Nanobody substitutions against a Vairimorpha glutaredoxin

The target is a glutaredoxin from Vairimorpha, or possibly one domain of it, and belongs to a family of small thiol redox proteins.

Target sequence: MEDLTLQQALYQNDNFMIVRKGCPFCAEASRMLHYKKIKITEYDKDEYTKLKEEAQEKYKHRTFPLIVLDKQFVGGCSDLKKKSDIE

Starting nanobody (VHH): QVQLQESGGGLVQPGGSLRLSCAASGSSFKLLVMGWYRQDPGKGRELVALIDTGGSARYAGSVKGRFTISRDNAKNTVYLEMSSLKPEDTAVYYCNALAEGRNGRPSTFWGQGTQVTVSS

Backbone model:
């Protein structure tokens, strides 16, 4: 178990997402971001439990993926799709 | 806004020690996540160490056990104690702060950098 905090994750990454193993939406989000050449760090929710807990509390988002771009909370896969369609 | 000024860089022999300081002004220091990055000529910046508002620190693997980051909220200063210095530690070292903005958008602030040179 890693003790990485949300502040630490935000400090060292512009882009990251918290993911769950075997999650189709996480895989889809990853593919979308890689296609757009957006560098993103993926944190497994079971390996980074402190990060997960702090992010879920701050952003009020309990599903996966939990996506942060440009140090700003985006949401999950459906929210990423909406952002991409507009931009 | 946050202004950052680094000091303490210089020339040192391998195995030597240096203490870098970064004085912050313009915002509530205790609410900043602070850290150090370094940049070699011809390479990108890399994270060296960070310390969050609760005092929890993280280190790059290449410096763990040799470098210590600390903060003094009364003096609005973050420190990097560097020991057992190696030629590969040669770089410009930059202080960096992350602040949570009023609208929920975090903001980052950089210092001007201080040169550290480790040479025989």
């Amino acid at each position: 178990m890693e003790d990485l905090t949300l502040q630490q994750a935000l400090y060292q990454n512009d882009n990251f997402m918290i993911v769950r193993k075997g999650c189709p939406f996480c895989a889809e989000a990853s593919r979308m971001l890689h296609y757009k050449k957006i560098k993103i760090t993926e944190y497994d929710k079971d390996e980074y439990t402190k990060l997960k807990e702090e992010a879920q509390e701050k952003y009020k988002h309990r599903t996966f993926p939990l996506i942060v771009l440009d140090k700003q909370f985006v949401g999950g896969c459906s929210d990423l799709k909406k952002k991409s369609d507009i931009e | 806004q946050v202004q950052l000024q680094e000091s303490g860089g210089g020339l040192v022999q391998p195995g030597g020690s240096l203490r870098l300081s970064c004085a912050a002004s313009g915002s509530s220091f205790k609410l900043l996540v602070m850290g150090w990055y370094r940049q070699d000529p011809g390479k990108g910046r890399e994270l060296v160490a960070l310390i969050d508002t609760g005092g929890s620190a993280r280190y790059a693997g290449s410096v763990k056990g040799r470098f210590t980051i600390s903060r003094d909220n009364a003096k609005n200063t973050v420190y990097l104690e560097m020991s057992s210095l190696k030629p590969e530690d040669t770089a410009v070292y930059y202080c960096n702060a992350l602040a949570e903005g009023r609208n929920g958008r975090p903001s980052t602030f950089w210092g001007q950098g201080t040169q550290v040179t480790v040479s025989s």

The target's site comprises a helix bearing Gln7, Gln8, Leu10, Tyr11 and Gln12, the preceding loop from Glu2 to Thr5, and a neighboring patch that includes helical Lys58 and Tyr59, loop residues Asp70 and Lys71, and strand residue Gln72. Numbering runs sequentially along each chain, without an antibody scheme. None of these binders has been made or assayed, so every structure and outcome is computed.

Every substitution is in the binder. Each mutant is built from and compared with the current lead, which at first is the starting nanobody.

1. Problem: Would p.Leu50Val/p.Pro106Gln strengthen how the binder grips the target? Solution: No, the predicted grip weakens. In the current lead, Leu50 of CDR2 rests against target Gln8 and Tyr11, and Pro106 of CDR3 against target Lys71. The mutant has no reliable modelled placement, so its contacts are unknown. A shorter side chain at 50 and a polar one at 106 could each cost nonpolar contact.

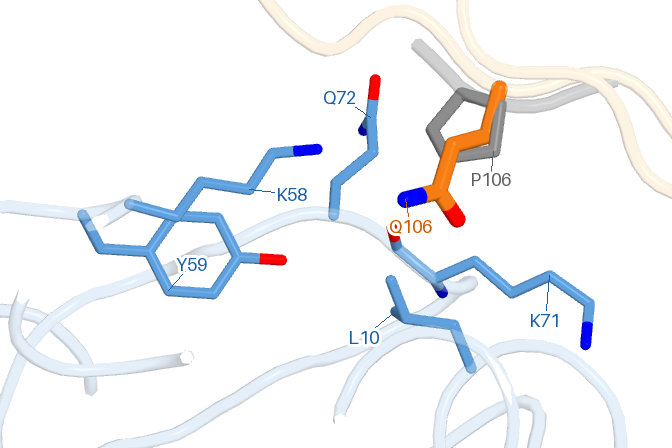
The p.Pro106Gln substitution is overlaid on the earlier pose near target Leu10, Lys58 and Lys71, with the old side chain gray, the new one orange and target residues blue. In every panel, a dashed line is a polar contact in that particular model; the description keeps to bonds found in a majority of the models.

2. Problem: If we swap in p.Ala57Gln/p.Arg58Val, does the binder hold on any differently? Solution: Yes, it is predicted to lose hold, and its position becomes uncertain. In CDR2, Ala57 only grazes target Gln8, whereas Arg58 forms a salt bridge with target Asp3 and lies along Leu4 and Gln8. Valine has neither that reach nor that charge, making it the likelier cause.

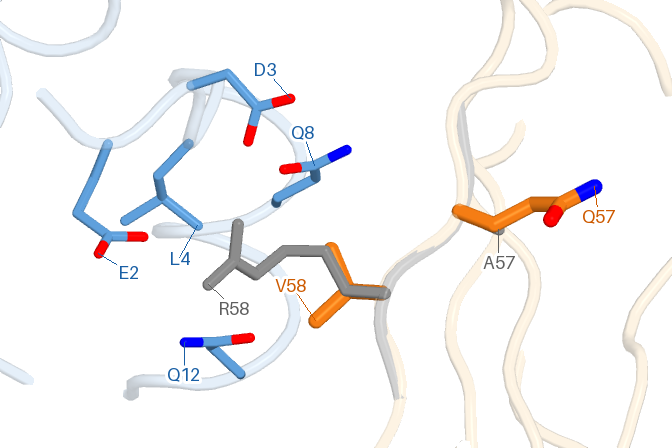
The p.Ala57Gln/p.Arg58Val substitutions are overlaid on the earlier pose near target Asp3, Leu4 and Gln8.

3. Problem: Suppose p.Asp52Gln/p.Leu98Glu were introduced. What would happen to binding? Solution: It would probably weaken sharply, and no dependable pose emerges. Asp52 in CDR2 hydrogen-bonds to target Thr5 and Gln8, while Leu98 in CDR3 nestles among target Leu10, Tyr11 and Lys71. Glutamine may be too long for those bonds, and glutamate would bring charge into a largely nonpolar contact.

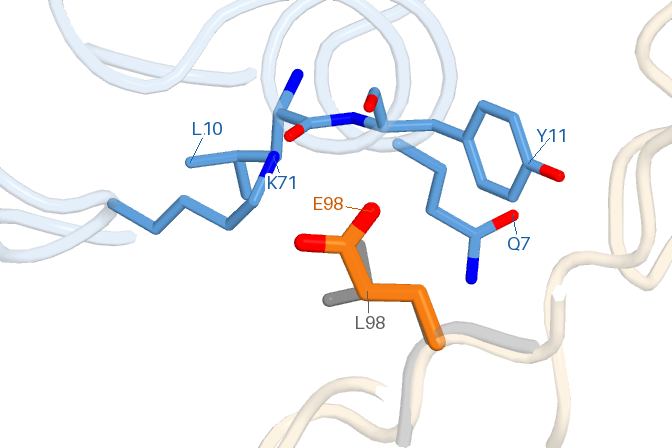
The p.Leu98Glu substitution is overlaid on the earlier pose near target Leu10, Tyr11 and Lys71.

4. Problem: Judge p.Ala57Thr/p.Arg58Gly: does binding drop? Solution: Yes, predicted binding drops steeply, with no trustworthy placement. Glycine removes the whole side chain that meets target Asp3, Leu4 and Gln8. Threonine adds a branch beside it at 57, and the two effects cannot be separated here.

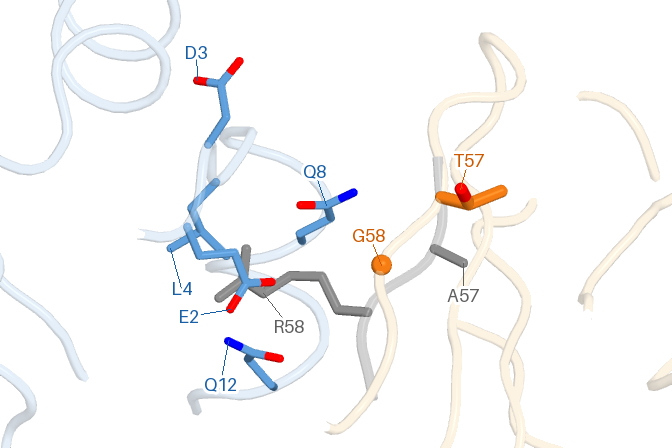
The p.Ala57Thr/p.Arg58Gly substitutions appear with target Asp3, Leu4 and Gln8.

5. Problem: Is binding better after p.Leu50Gly/p.Arg58Lys, or not? Solution: It is predicted to be much worse, and the pose is unresolved. Glycine at 50 would leave a gap against target Gln8 and Tyr11. Lysine keeps the positive charge at 58 but lacks arginine's broad, flat hydrogen-bonding tip, so it may contribute too.

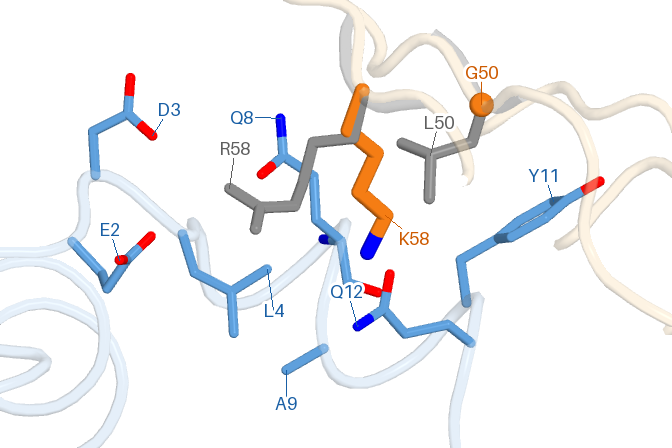
The p.Leu50Gly/p.Arg58Lys substitutions are overlaid on the earlier pose near target Asp3, Gln8 and Tyr11.

6. Problem: Would p.Ala57Gln/p.Pro106Phe strengthen the grip? Solution: Yes, it strengthens predicted binding, and this mutant becomes the current lead. Phe106 keeps proline's contact with target Lys71 and also reaches Leu10. Gln57 only brushes target Gln8, as alanine does, and binder Ser56 loses a hydrogen bond to that residue. The aromatic ring's wider nonpolar coverage is the more plausible source of the gain, though it is not tested alone.

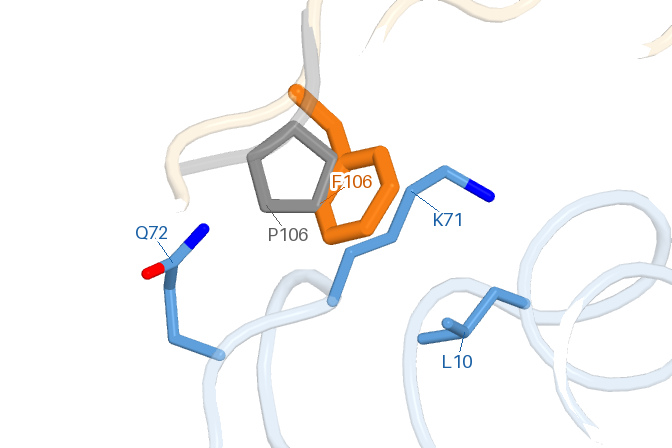
The p.Pro106Phe substitution appears with target Leu10, Lys71 and Gln72.

7. Problem: If we swap in p.Arg58Gly, does the binder hold on any differently? Solution: Yes, its predicted hold loosens. In the current lead, Arg58 pairs with target Glu2 and covers Leu4 and Gln8; glycine retains only a glancing contact with Gln8. Binder Leu50 also leaves target Gln12, and binder Asp52 loses its bond to Gln8. This lone substitution suggests that a side chain at 58 helps steady the surrounding CDR2 contacts.

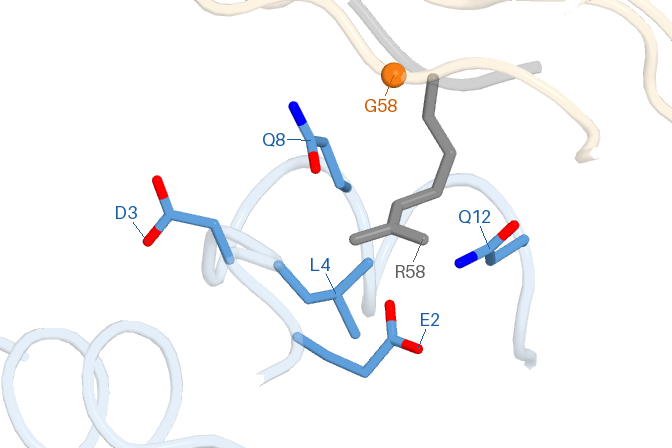
The p.Arg58Gly substitution appears with target Glu2, Leu4 and Gln8.

8. Problem: Suppose p.Asn103Asp/p.Ser107Tyr were introduced. What would happen to binding? Solution: It would likely improve, so both substitutions join the current lead. Neither CDR3 position touches the target consistently, before or after. Elsewhere, binder Phe106 gains contact with target Lys58, and binder Ser56 regains its hydrogen bond to target Gln8. A subtle reshaping of the loop is possible, but direct contacts do not explain the gain.

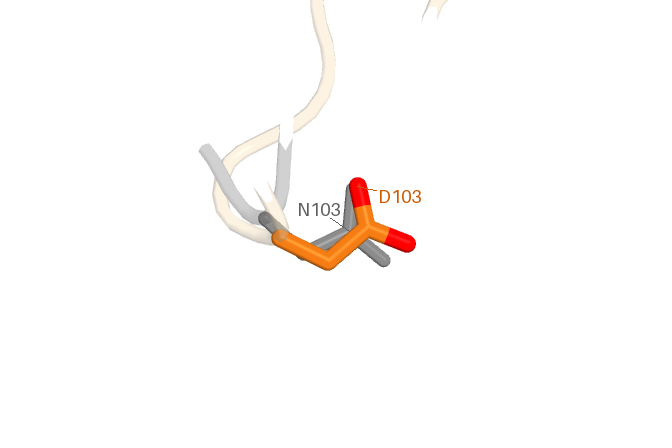
The p.Asn103Asp substitution is shown, with no target residue near enough to draw.

9. Problem: Judge p.Gly35Ala/p.Leu50Glu: does binding drop? Solution: Yes, it falls heavily in the prediction, and the binder settles in a different pose. Gly35 in CDR1 has a backbone hydrogen bond to target Tyr11, and Leu50 lies against the same tyrosine. In the mutant, Glu50 instead forms a salt bridge with target Arg31, which Ala35 just touches. An added methyl and a charge may make the original seat for Tyr11 inhospitable.

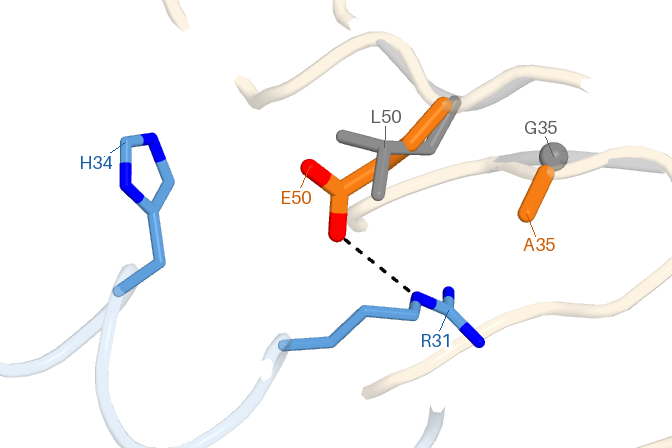
The p.Gly35Ala/p.Leu50Glu substitutions appear near target Arg31 and His34, with the earlier binder overlaid on the mutant's pose.

10. Problem: Is binding better after p.Val33Leu/p.Arg58Lys, or not? Solution: No, the computed result is far worse, with no convincing pose. Val33 in CDR1 fits against target Gln7 and Tyr11, where a larger leucine may crowd the helix. Lysine may also fail to reproduce Arg58's salt bridge to target Glu2 and hydrogen bond to Gln8. Both Lys58-bearing mutants fare badly, but each carries a second substitution.

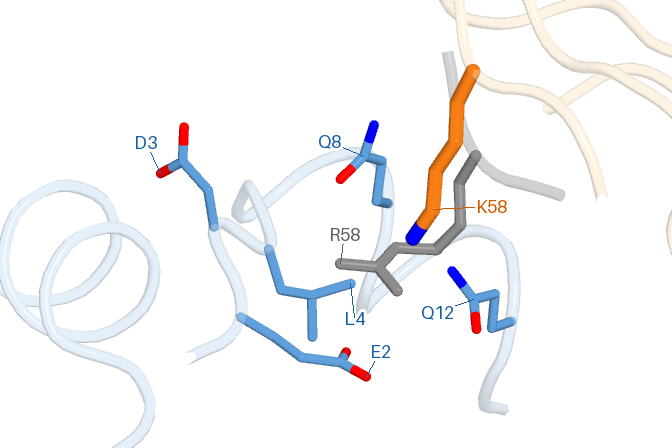
The p.Arg58Lys substitution appears with target Glu2, Leu4 and Gln8.

11. Problem: Would p.Asn96Pro strengthen the grip? Solution: Yes, modelled binding strengthens, and Pro96 enters the current lead. This CDR3 position keeps its backbone hydrogen bond to target Tyr11 but gives up asparagine's side-chain bond and packing there. Binder Thr108 also loses touch with target Lys71. The contacts therefore do not account for the improvement; proline may stiffen the base of CDR3 in a useful shape.

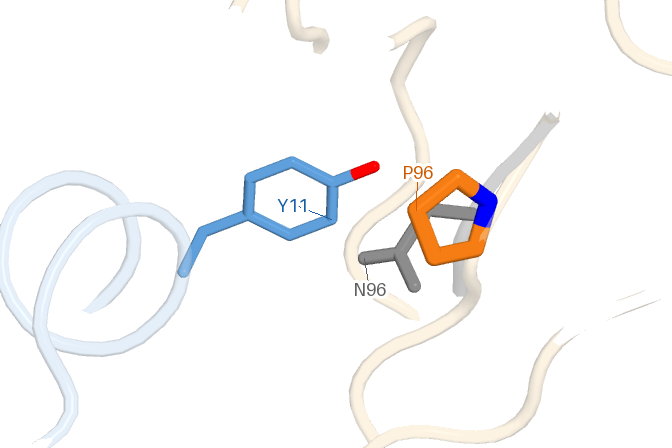
The p.Asn96Pro substitution appears with target Tyr11.

12. Problem: If we swap in p.Gln57Pro/p.Arg58Asn, does the binder hold on any differently? Solution: Not really; predicted binding is about the same, and the current lead stays. Position 57 still only skims target Gln8. Asn58 trades arginine's packing on target Leu4 and Gln8 for a hydrogen bond to Gln8, while binder Asp52 loses its bonds to target Thr5 and Gln8. Arginine thus appears replaceable, at least alongside Pro57, perhaps because asparagine still engages the helix.

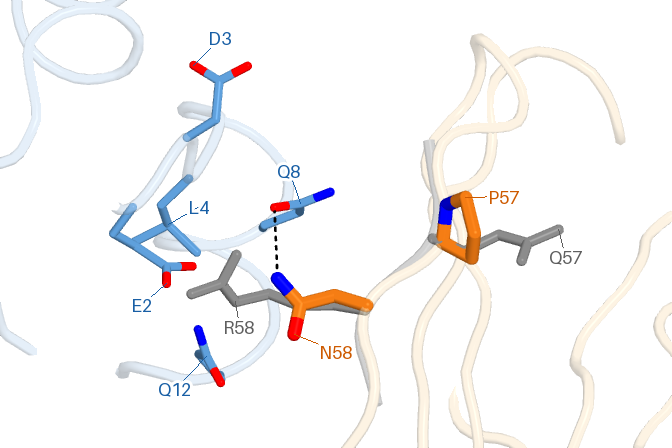
The p.Gln57Pro/p.Arg58Asn substitutions appear with target Leu4 and Gln8.

13. Problem: Suppose p.Glu100Tyr/p.Gly104Ser were introduced. What would happen to binding? Solution: It would probably weaken greatly, and the binder cannot be placed reliably. Neutral tyrosine cannot supply Glu100's salt bridge to target Lys58. Gly104 hardly meets target Lys71, but CDR3 may need a backbone turn there that glycine makes most easily. Either loss could be responsible.

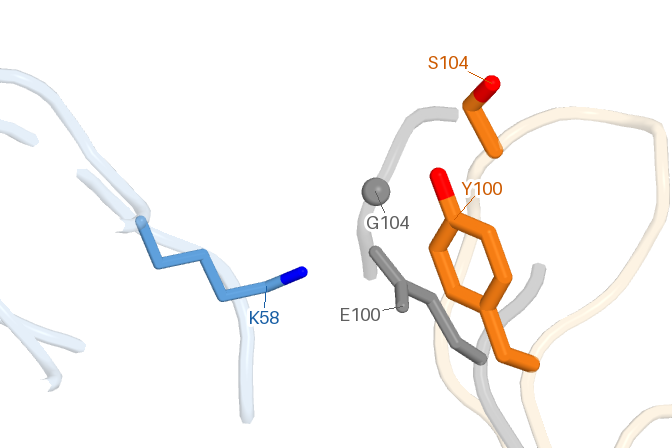
The p.Glu100Tyr/p.Gly104Ser substitutions are overlaid on the earlier pose near target Lys58.

14. Problem: Judge p.Gly54Tyr/p.Phe106Ser: does binding drop? Solution: Yes, a large drop is predicted. Phe106 spans target Leu10, Lys58 and Lys71 and shares a backbone hydrogen bond with Lys71; serine offers only a backbone bond with target Gln72. Tyr54 in CDR2, like glycine, scarcely reaches target Gln7. Binder Leu32 and Pro96 gain packing, but binder Leu47 leaves target Tyr11, and Asp52 and Thr53 each lose a bond to the target. Removing the ring at 106 probably contributes.

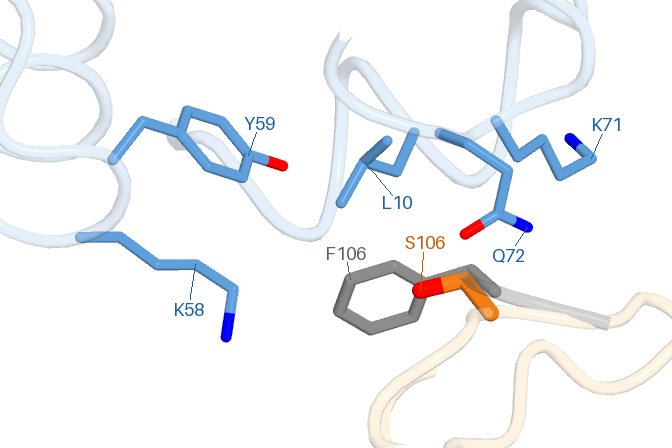
The p.Phe106Ser substitution appears with target Leu10, Lys58, Lys71 and Gln72.

15. Problem: Is binding better after p.Met34Leu, or not? Solution: Predicted binding is essentially unchanged, so Met34 stays. Both residues make only marginal contact with target Tyr11. This CDR1 side chain usually points into the nanobody's core, where one hydrophobic residue can plausibly stand in for another.

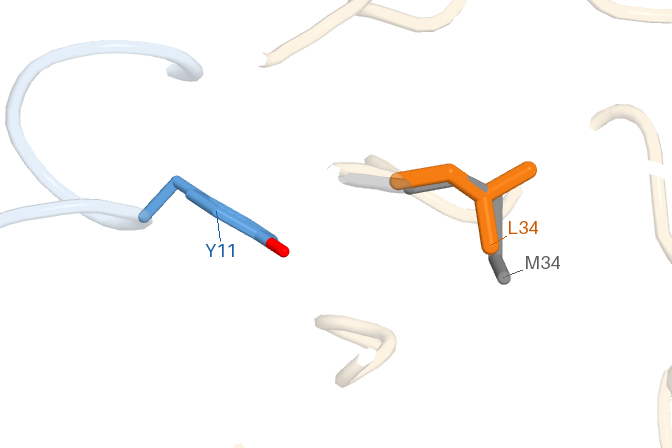
The p.Met34Leu substitution appears with target Tyr11.

16. Problem: Would p.Gly104Gln/p.Phe106Trp strengthen the grip? Solution: No, the modelled grip is much weaker. Trp106 still covers target Leu10, Lys58 and Lys71 and adds a hydrogen bond to Tyr59, but the backbone bond moves from Lys71 to Gln72. Gln104 has no lasting target contact. Despite new packing by binder Leu32, Pro96 and Leu98, binder Asp52 and Thr53 lose contacts with target Thr5 and Gln7. The larger ring or the loss of glycine may shift the binder enough to disturb CDR2.

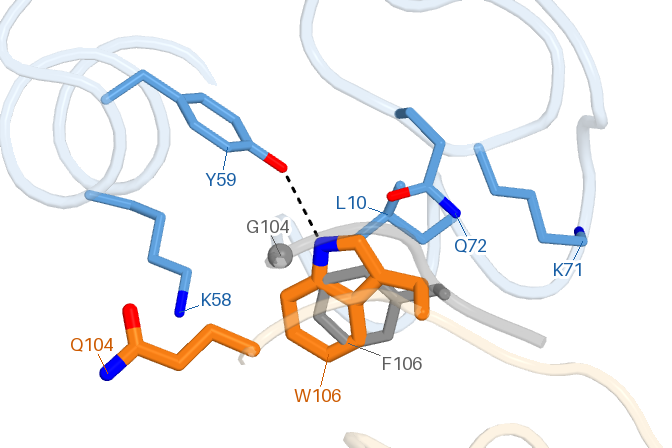
The p.Gly104Gln/p.Phe106Trp substitutions appear with target Leu10, Lys58, Tyr59, Lys71 and Gln72.

17. Problem: If we swap in p.Asp52Asn/p.Leu98Val, does the binder hold on any differently? Solution: Yes, it is expected to lose much of its hold. Asn52 lacks aspartate's hydrogen bonds to target Thr5 and Gln8, and neighboring Thr53 lets go of target Gln7. Val98 keeps target Tyr11 but falls short of Leu10 and Lys71. These conservative substitutions suggest that charge at 52, length at 98, or both matter.

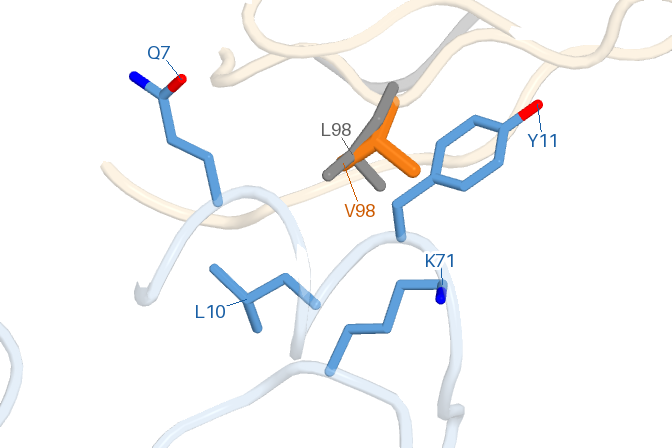
The p.Leu98Val substitution appears with target Leu10, Tyr11 and Lys71.

18. Problem: Suppose p.Lys30Ser/p.Leu50Ile were introduced. What would happen to binding? Solution: It would likely improve, and the mutant becomes the current lead. Position 30 in CDR1 has no persistent target contact with either residue. Ile50 retains leucine's packing on target Gln8 and Tyr11 and adds Gln12, although binder Asp52 loses its bond to Gln8. Isoleucine's shape may suit the helix better, but a contribution from Ser30 cannot be excluded.

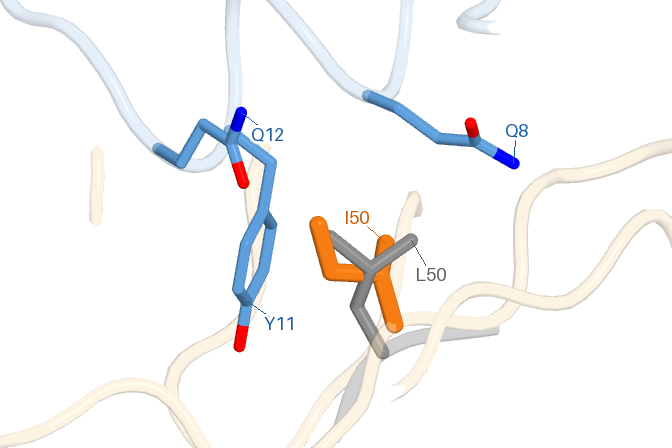
The p.Leu50Ile substitution appears with target Gln8, Tyr11 and Gln12.

The best design overall carries p.Lys30Ser/p.Leu50Ile/p.Ala57Gln/p.Asn96Pro/p.Asn103Asp/p.Pro106Phe/p.Ser107Tyr. It is predicted to bind far better than the starting nanobody, and its interface is modelled with confidence.

Final sequence: QVQLQESGGGLVQPGGSLRLSCAASGSSFSLLVMGWYRQDPGKGRELVAIIDTGGSQRYAGSVKGRFTISRDNAKNTVYLEMSSLKPEDTAVYYCPALAEGRDGRFYTFWGQGTQVTVSS

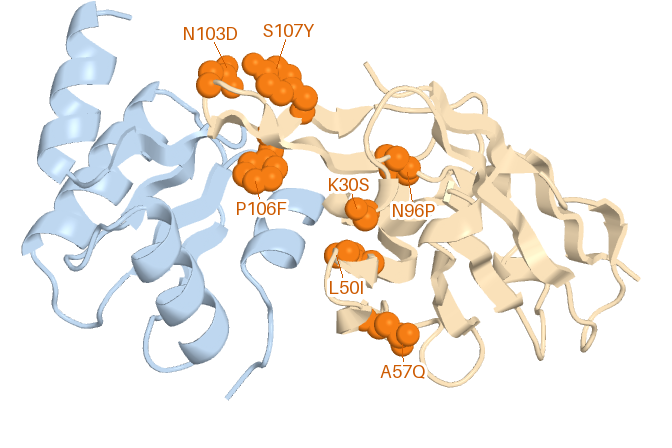
The whole final complex shows the target in pale blue and the binder in pale orange, with side chains that differ from the start as orange spheres.

The predictions favor a close, mostly nonpolar seat for target Tyr11. Binder Val33, Ile50, Leu98 and framework Tyr37 and Leu47 surround it, while Gly35 and Pro96 supply backbone hydrogen bonds. On one side, binder Asp52 and Thr53 provide short polar side chains for target Thr5 and Gln7, and Arg58 reaches the acidic N-terminus, though asparagine paired with Pro57 does about as well. On the other, the predictions favor phenylalanine at 106 across target Leu10, Lys58 and Lys71, with binder Glu100 and Arg105 forming salt bridges to target Lys58 and Asp70.

The predictions disfavor glycine at 58. With less certainty, because these substitutions come in pairs, they also argue against valine or lysine at 58, shorter or charged residues at 50 and 98, extra bulk at 33 and 35, replacing Asp52, Glu100 or Gly104, and glutamine, serine or tryptophan at 106.